A site made of short helices and adjoining loops, where nonpolar side chains lie among polar and charged ones, poses a problem of balance: a binder has to cover the greasy surface without stranding polar groups away from water. The target here was a transcriptional regulator from Sutterellaceae, possibly a single domain of it, and the binder was an antibody Fv. All structures and binding outcomes were model predictions, and experiments might show otherwise.

The target sequence was MTLDQFLKQVGRGSAKKLAEAVGVPTSNVSMWRSGKQRPPADKCKLIEQATLGAVTRKELRPDIFD

The starting design was VH: EVQLVESGGGLVQPGGSLRLSCAASGFTDDNYYMHWVRQAPGKGLEWVGAIDTGNGDTNYADSVKGRFTISADTSKNTAYLQMNSLRAEDTAVYYCARGGSKIIPYVPFYWGQGTLVTVSS VL: DIQMTQSPSSLSASVGDRVTITCRASQVIDNELAWYQQKPGKAPKLLIYARAILFSGVPSRFSGSGSGTDFTLTISSLQPEDFATYYCQQAYSLPLTFGQGTKVEIK

Predicted starting complex, target first:
Amino acid sequence: MTLDQFLKQVGRGSAKKLAEAVGVPTSNVSMWRSGKQRPPADKCKLIEQATLGAVTRKELRPDIFD
Amino acid sequence: EVQLVESGGGLVQPGGSLRLSCAASGFTDDNYYMHWVRQAPGKGLEWVGAIDTGNGDTNYADSVKGRFTISADTSKNTAYLQMNSLRAEDTAVYYCARGGSKIIPYVPFYWGQGTLVTVSS
Amino acid sequence: DIQMTQSPSSLSASVGDRVTITCRASQVIDNELAWYQQKPGKAPKLLIYARAILFSGVPSRFSGSGSGTDFTLTISSLQPEDFATYYCQQAYSLPLTFGQGTKVEIK
Repeated sequence: MTLDQFLKQVGRGSAKKLAEAVGVPTSNVSMWRSGKQRPPADKCKLIEQATLGAVTRKELRPDIFD
Repeated sequence: EVQLVESGGGLVQPGGSLRLSCAASGFTDDNYYMHWVRQAPGKGLEWVGAIDTGNGDTNYADSVKGRFTISADTSKNTAYLQMNSLRAEDTAVYYCARGGSKIIPYVPFYWGQGTLVTVSS
Repeated sequence: DIQMTQSPSSLSASVGDRVTITCRASQVIDNELAWYQQKPGKAPKLLIYARAILFSGVPSRFSGSGSGTDFTLTISSLQPEDFATYYCQQAYSLPLTFGQGTKVEIK
């Protein structure tokens, strides 16, 4: 599933909690959700871990991960 | 492979004490919620309490507040449930159950096999 | 505390049947609902969290729906390994609370 779909589904405070888990400002998560920026490769692995595999590194950066 | 193993259950008289342990292995992080959930024979699931291993905060069900204490030793990947002033109604299988991530703090994702506590004269 | 009420308490079904279990919260819990499967002598196993997100390794025949106070677990085609007791759990606030369980038995 997409990052935006996951965060909407989890609901309240999920973007802030993800930002804390990944070690970035919440604004970075907002940019990743909207597609204005793509997450770096090392953050893709952390996002995959924090979402328990629901949002994969391949889905986040198919240009980097097979 | 992730695993949770409870130990320390047994037979104890009313008013007695017992300490349960929950050893975790296969996890890559040390900042999570550890929950204790119990199930009386033939009954449903009852949340007992939890610890946030990141800051040490604990929360308890009203039925056990003041009698039970949850702690954790992250260097051993182990959580504990100290049970004092035990009553017959505390008789249950006790599960430890770990949250998956702080994004979803109140969902126990991974469960141990349980340990039986019997409180009887 | 938020009370969770499951329906039915038990049901009998055949392999291949579509099974529906409902769960009602005593107050609005948004999407913060989980479903568990428990077999006799075993620990509960998470199926679904956040109302509709399948946990890793859970077969796609399991699905969750609903919102607010009323939630549904659906098994689209019951398999022999699906005979178990199912619990809902609200994840909105402490204390965590579970439904009383729904036993799914072979017909």

Binder residues carry the prefix H: (heavy) or L: (light) and are numbered sequentially along each chain, while target residues have no prefix. Initially, CDR-H3 lay against Val10, Lys17, Leu18, Ala50 and Leu52, and the light chain met Met1, Phe6, Gln9, Val10 and Arg12. Each variant was built on, and compared with, the best design so far, called the baseline.

The first substitution was L:Arg51 to Lys in CDR-L2, where the arginine donated a hydrogen bond to Gln9. The variant was predicted to bind more strongly and became the baseline. Lysine kept the positive charge but only grazed Gln9, while H:Ile103 gained contact with Ser14. The hydrogen bond was apparently dispensable, perhaps because an exposed bond offers little advantage over one to water.

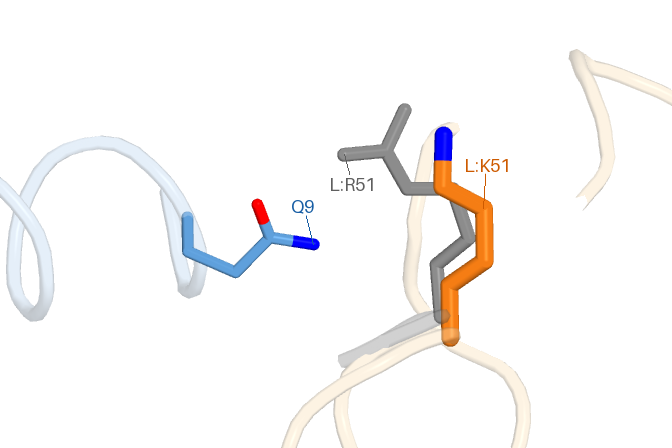
L:Arg51 to Lys beside Gln9, with the old side chain in gray, the new one in orange and the target in blue. Throughout, dashed lines are the polar contacts of just the one model drawn; the text goes by what most predictions agree on, which may be fewer bonds.

Next, H:Ile103 to Leu was paired with L:Glu32 to Asp. The isoleucine, in CDR-H3, packed against Ser14, Lys17, Leu18 and Ala50, and the glutamate, in CDR-L1, formed a salt bridge with Arg12. With both in place, the binder outperformed the baseline in the model, and both were kept. Leucine rested on Lys17 and Leu18, whereas the shorter aspartate lost the bridge and merely brushed Val10. Moving the branch point away from the backbone may have suited position 103, although the contacts did not explain the gain.

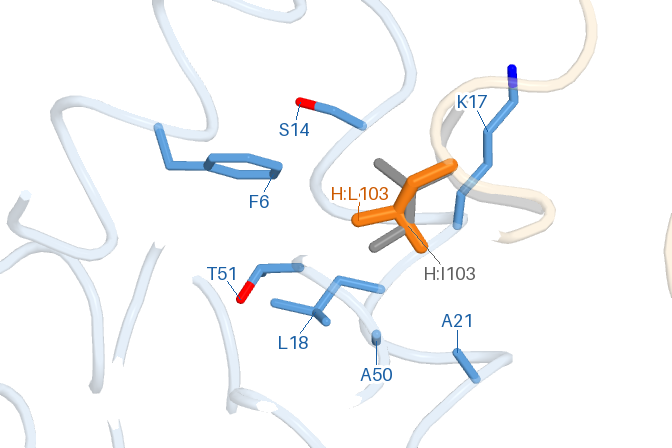
H:Ile103 to Leu among Phe6, Ser14, Lys17, Leu18 and Ala50.

H:Ile104 to Leu and H:Phe109 to Asp altered CDR-H3 residues that touched Val10 and Leu52, respectively. Together they shifted predicted binding favorably and were carried forward. H:Leu104 spanned Val10 and Leu52, and H:Asp109 still met Leu52. Elsewhere, H:Leu103 added Phe6 and Ser14, and the framework residue L:Tyr49 formed a hydrogen bond to the backbone of Thr51. The loop may have seated more snugly, but neither substitution could be credited alone.

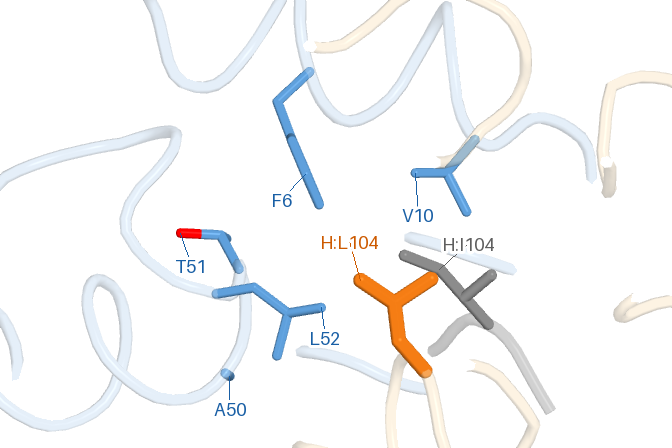
H:Ile104 to Leu near Phe6, Val10 and Leu52.

The following variant combined H:Leu103 to Thr with L:Ile53 to Leu. H:Leu103 by then touched Phe6, Ser14, Lys17, Leu18 and Ala50, while L:Ile53, in CDR-L2, covered Met1, Phe6 and Gln9. In the model, the pair appeared to compromise binding severely, and it was discarded. L:Leu53 preserved its predecessor's contacts, but threonine retained only Phe6. The likelier cause was thus a side chain at 103 too short and polar to fill the space between the helices.

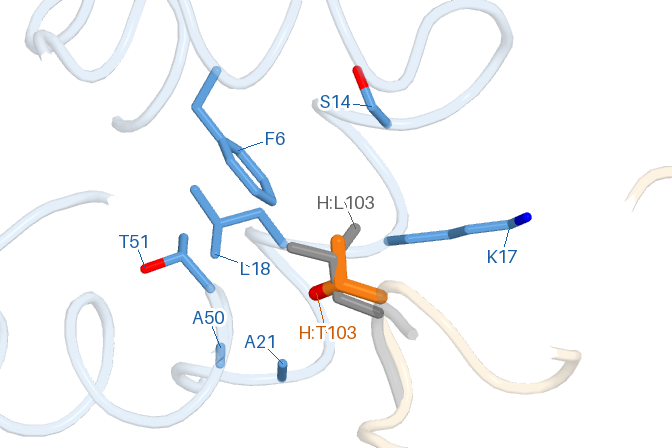
H:Leu103 to Thr among Phe6, Ser14, Lys17, Leu18 and Ala50.

H:Leu103 to Tyr placed an aromatic ring in that same space. This variant was predicted to bind far less strongly than the baseline. Yet tyrosine kept all of the leucine's partners, added Val10 and made a hydrogen bond to Lys17 through its backbone, while H:Lys102 reached Ala21. More contact did not imply a better fit, and the rigid ring was plausibly too bulky.

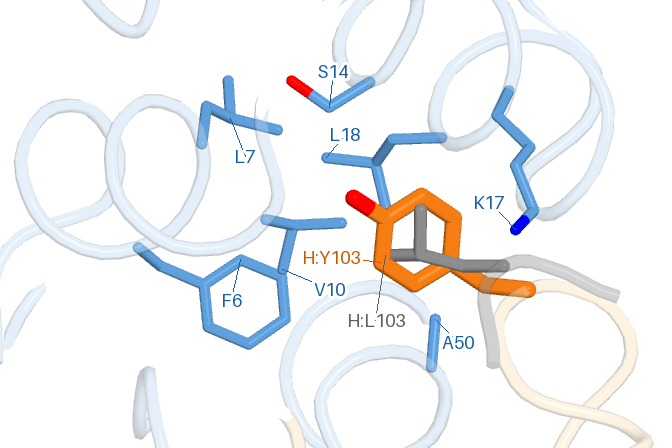
H:Leu103 to Tyr among Phe6, Val10, Ser14, Lys17, Leu18 and Ala50.

H:Asp57 to Asn, at a CDR-H2 position with no persistent target contact, was tested with L:Phe55 to Tyr, at a CDR-L2 position packed against Leu52. So modified, the binder roughly matched the baseline in predicted binding, and neither substitution was adopted. The asparagine stayed clear of the target, and the tyrosine ring met Leu52 as phenylalanine had.

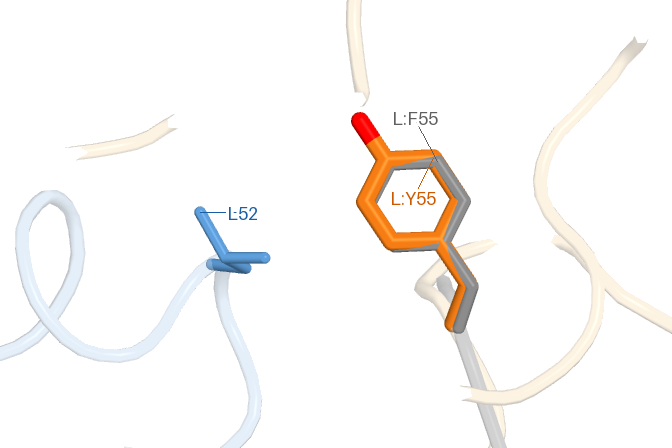
L:Phe55 to Tyr beside Leu52.

L:Phe55 to Tyr was then made alone, again at the contact with Leu52. It left predicted binding about where it was, and the baseline stood. The ring still packed on the leucine, suggesting that the added hydroxyl was tolerated but contributed little.

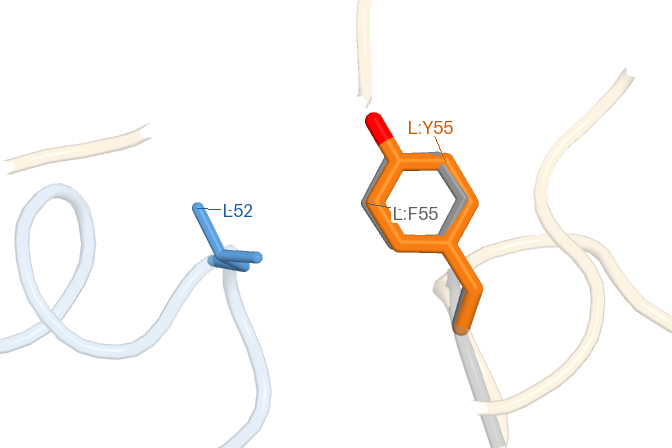
The single substitution L:Phe55 to Tyr, shown with Leu52.

L:Tyr49 to Leu and L:Phe55 to Val replaced two aromatic residues that bordered Leu52, the former also bonded to the Thr51 backbone. The calculation indicated weaker binding, so the pair was set aside. L:Leu49 packed on Phe6 and Leu52 but had no hydroxyl to offer, and valine scarcely reached Leu52. Although L:Ser56 gained Gly53, H:Ser101 lost its hydrogen bond to the Ala50 backbone and H:Leu103 lost Phe6. The smaller side chains probably loosened the fit around the Leu52 loop.

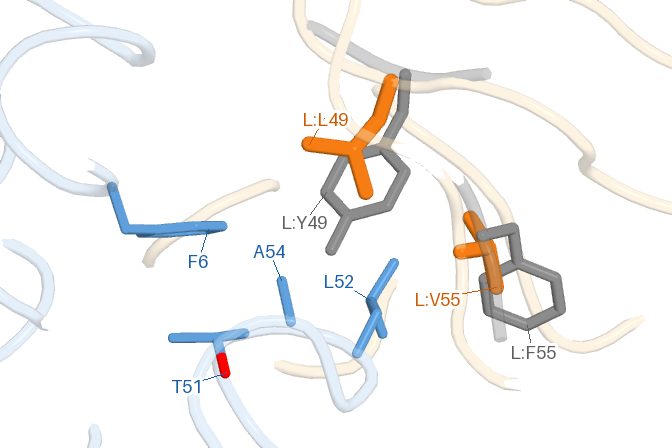
L:Tyr49 to Leu and L:Phe55 to Val near Phe6, Thr51, Leu52 and Ala54.

H:Val107 to Ile enlarged a CDR-H3 residue touching Leu52, and the accompanying L:Ile53 to Arg changed the residue covering Met1, Phe6 and Gln9. Predicted binding was far weaker, and the variant was dropped. The model could not place the binder reliably, so no new contacts could be read. A long, charged side chain on a largely nonpolar patch was a plausible cause, though crowding at 107 could not be excluded.

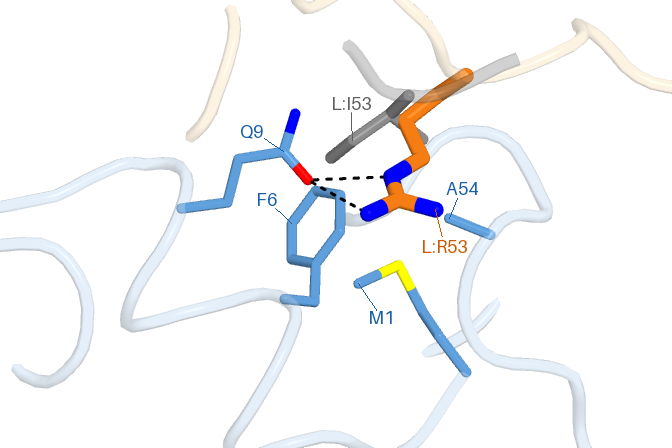
L:Ile53 to Arg with Met1, Phe6, Gln9 and Ala54.

H:Asp109 to Tyr exchanged the acidic residue lying against Leu52. With tyrosine there, the binder was predicted to outperform the baseline, which it replaced. The ring packed on Leu52, H:Thr28 in CDR-H1 gained a hydrogen bond to Gln49, and H:Ser101 lost its bond to Ala50. An aromatic face presumably made a better neighbor for leucine than a carboxylate, which is costly to shield from water.

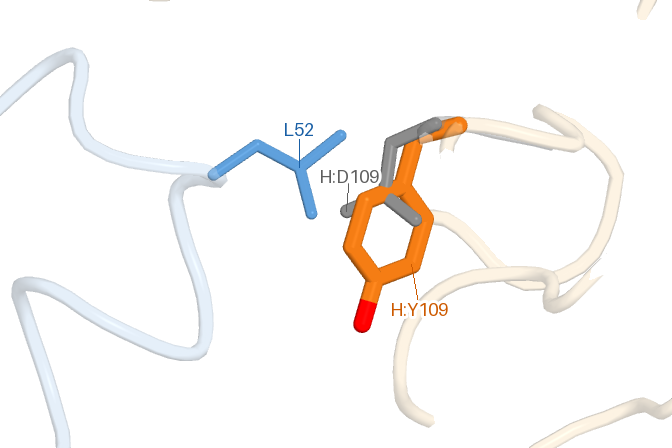
H:Asp109 to Tyr beside Leu52.

H:Tyr32 to Asn, at a CDR-H1 position without lasting target contact, came with H:Leu104 to Pro, where leucine bridged Val10 and Leu52. The combination shifted computed binding sharply for the worse and was rejected. Asparagine likewise made no steady contact, and proline kept only Leu52, with H:Leu103 picking up Val10. Proline's shorter reach and constrained backbone may have distorted the loop, though the lost tyrosine could also have supported the antibody's own structure.

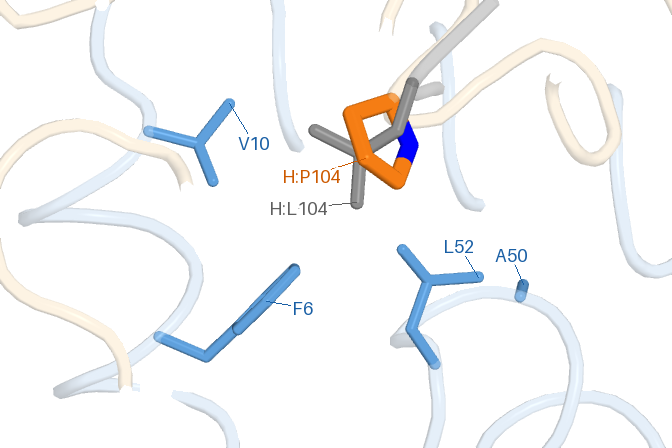
H:Leu104 to Pro near Phe6, Val10, Ala50 and Leu52.

L:Tyr49 to Glu replaced the ring that packed on Phe6 and Leu52 and bonded to the Thr51 backbone. The model suggested that this greatly compromised binding, and tyrosine was retained. No dependable pose emerged. Glutamate would have put a charge between hydrophobic residues and, when ionized, could not donate a hydrogen bond, which fitted the earlier decline in the variant with leucine here.

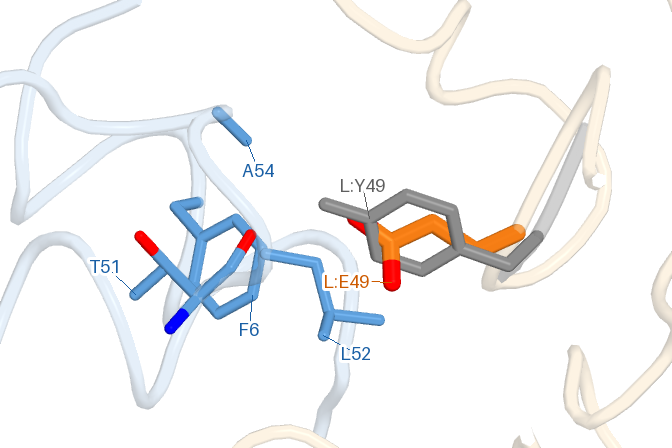
L:Tyr49 to Glu with Phe6, Thr51, Leu52 and Ala54.

H:Asp30 to Glu, at a CDR-H1 position lacking steady contact, was combined with L:Phe55 to Tyr beside Leu52. The variant was predicted to bind more strongly, and both substitutions entered the baseline. Glutamate also stayed off the target and the tyrosine only skimmed Leu52, but H:Leu104 gained Thr51 and H:Val107 packed on Leu52. Any benefit was therefore probably indirect. The tyrosine had been neutral on an earlier baseline, which hinted at a role for glutamate without establishing one.

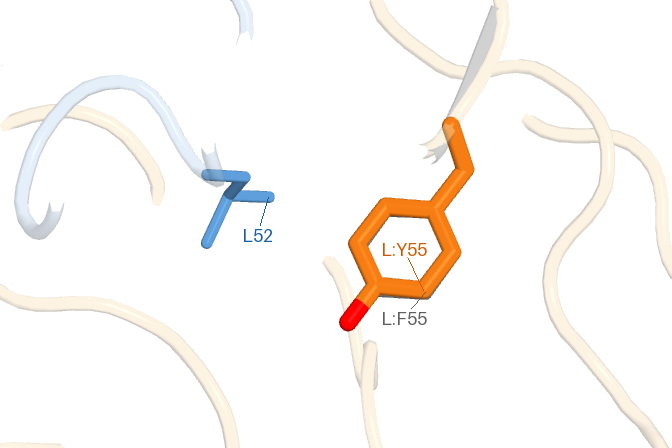
L:Phe55 to Tyr, shown next to Leu52.

H:Thr53 to Val in CDR-H2 and L:Leu94 to Thr in CDR-L3 changed residues that made no consistent contact with the target. The resulting binder approximately matched the baseline in the model and was not kept. Neither new side chain engaged the target, which probably explained why their polarity mattered little.

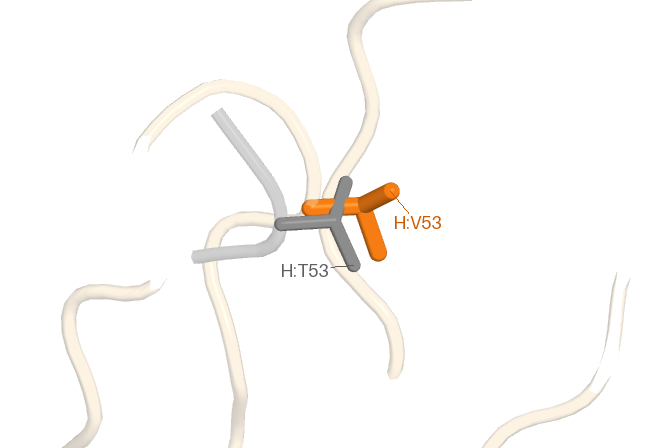
H:Thr53 to Val, with no target residue near enough to draw.

L:Leu94 to Thr was also examined alone, at the same position outside the interface. Predicted binding remained essentially unchanged, as did the baseline. Threonine made no steady contact either, arguing against large, opposing effects within the preceding pair.

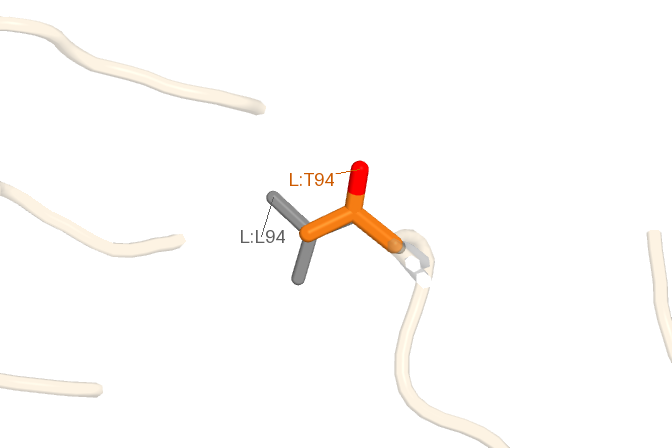
L:Leu94 to Thr, with no target residue in range.

H:Tyr109 to Glu replaced the ring resting on Leu52. According to the model, it appeared to weaken binding, and tyrosine stayed. Glutamate still touched Leu52, while H:Leu104 traded Thr51 for Val10. Like the comparison with aspartate, this suggested a preference for an aromatic over an acidic side chain. The earlier gain that accompanied aspartate may thus have owed more to H:Leu104.

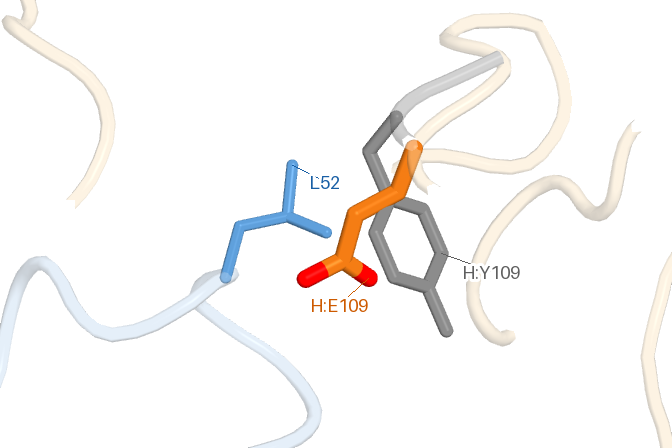
H:Tyr109 to Glu beside Leu52.

H:Leu103 to Phe returned to the residue held among Phe6, Ser14, Lys17, Leu18 and Ala50. The variant was predicted to bind much less strongly and was discarded. Phenylalanine kept those contacts and added Leu7, Val10 and Thr51, but H:Val107 lost Leu52. Since both aromatic replacements fared poorly, the size and shape of the ring seemed a likelier problem than tyrosine's hydroxyl.

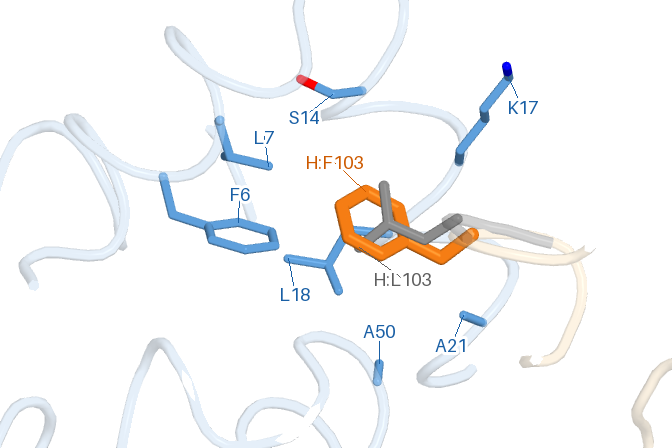
H:Leu103 to Phe among Phe6, Leu7, Ser14, Lys17, Leu18 and Ala50.

The best design overall was the baseline established by H:Asp30 to Glu and L:Phe55 to Tyr. It also carried H:Leu103, H:Leu104, H:Tyr109, L:Asp32 and L:Lys51, and was predicted to bind far better than the start, with a confidently modelled interface.

Its sequence was VH: EVQLVESGGGLVQPGGSLRLSCAASGFTDENYYMHWVRQAPGKGLEWVGAIDTGNGDTNYADSVKGRFTISADTSKNTAYLQMNSLRAEDTAVYYCARGGSKLLPYVPYYWGQGTLVTVSS VL: DIQMTQSPSSLSASVGDRVTITCRASQVIDNDLAWYQQKPGKAPKLLIYAKAILYSGVPSRFSGSGSGTDFTLTISSLQPEDFATYYCQQAYSLPLTFGQGTKVEIK

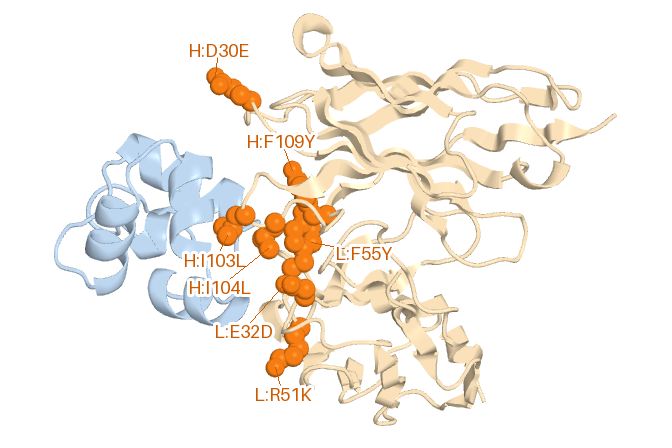
The final complex, with the target in pale blue, the binder in pale orange and side chains that differ from the start as orange spheres.

Taken together, the predictions favored a closely fitted nonpolar core. The space bounded by Phe6, Ser14, Lys17, Leu18 and Ala50 called for a medium-sized aliphatic residue, H:Leu103. Leu52 was best enclosed by H:Leu104, H:Val107, an aromatic H:Tyr109 and L:Tyr49, which also bonded to the Thr51 backbone, while the nonpolar L:Ile53 covered Met1, Phe6 and Gln9. Hydrogen bonds completed the rim, from H:Thr28 to Gln49 and from L:Asn31 and L:Ala50 to Gln9, whereas the original Arg12 salt bridge appeared expendable. The predictions disfavored aromatic rings at H:103 and glutamate at L:49 or H:109. On the less certain evidence of paired substitutions, they also argued against threonine at H:103, proline at H:104, arginine at L:53 and shrinking the rings at L:49 and L:55 together.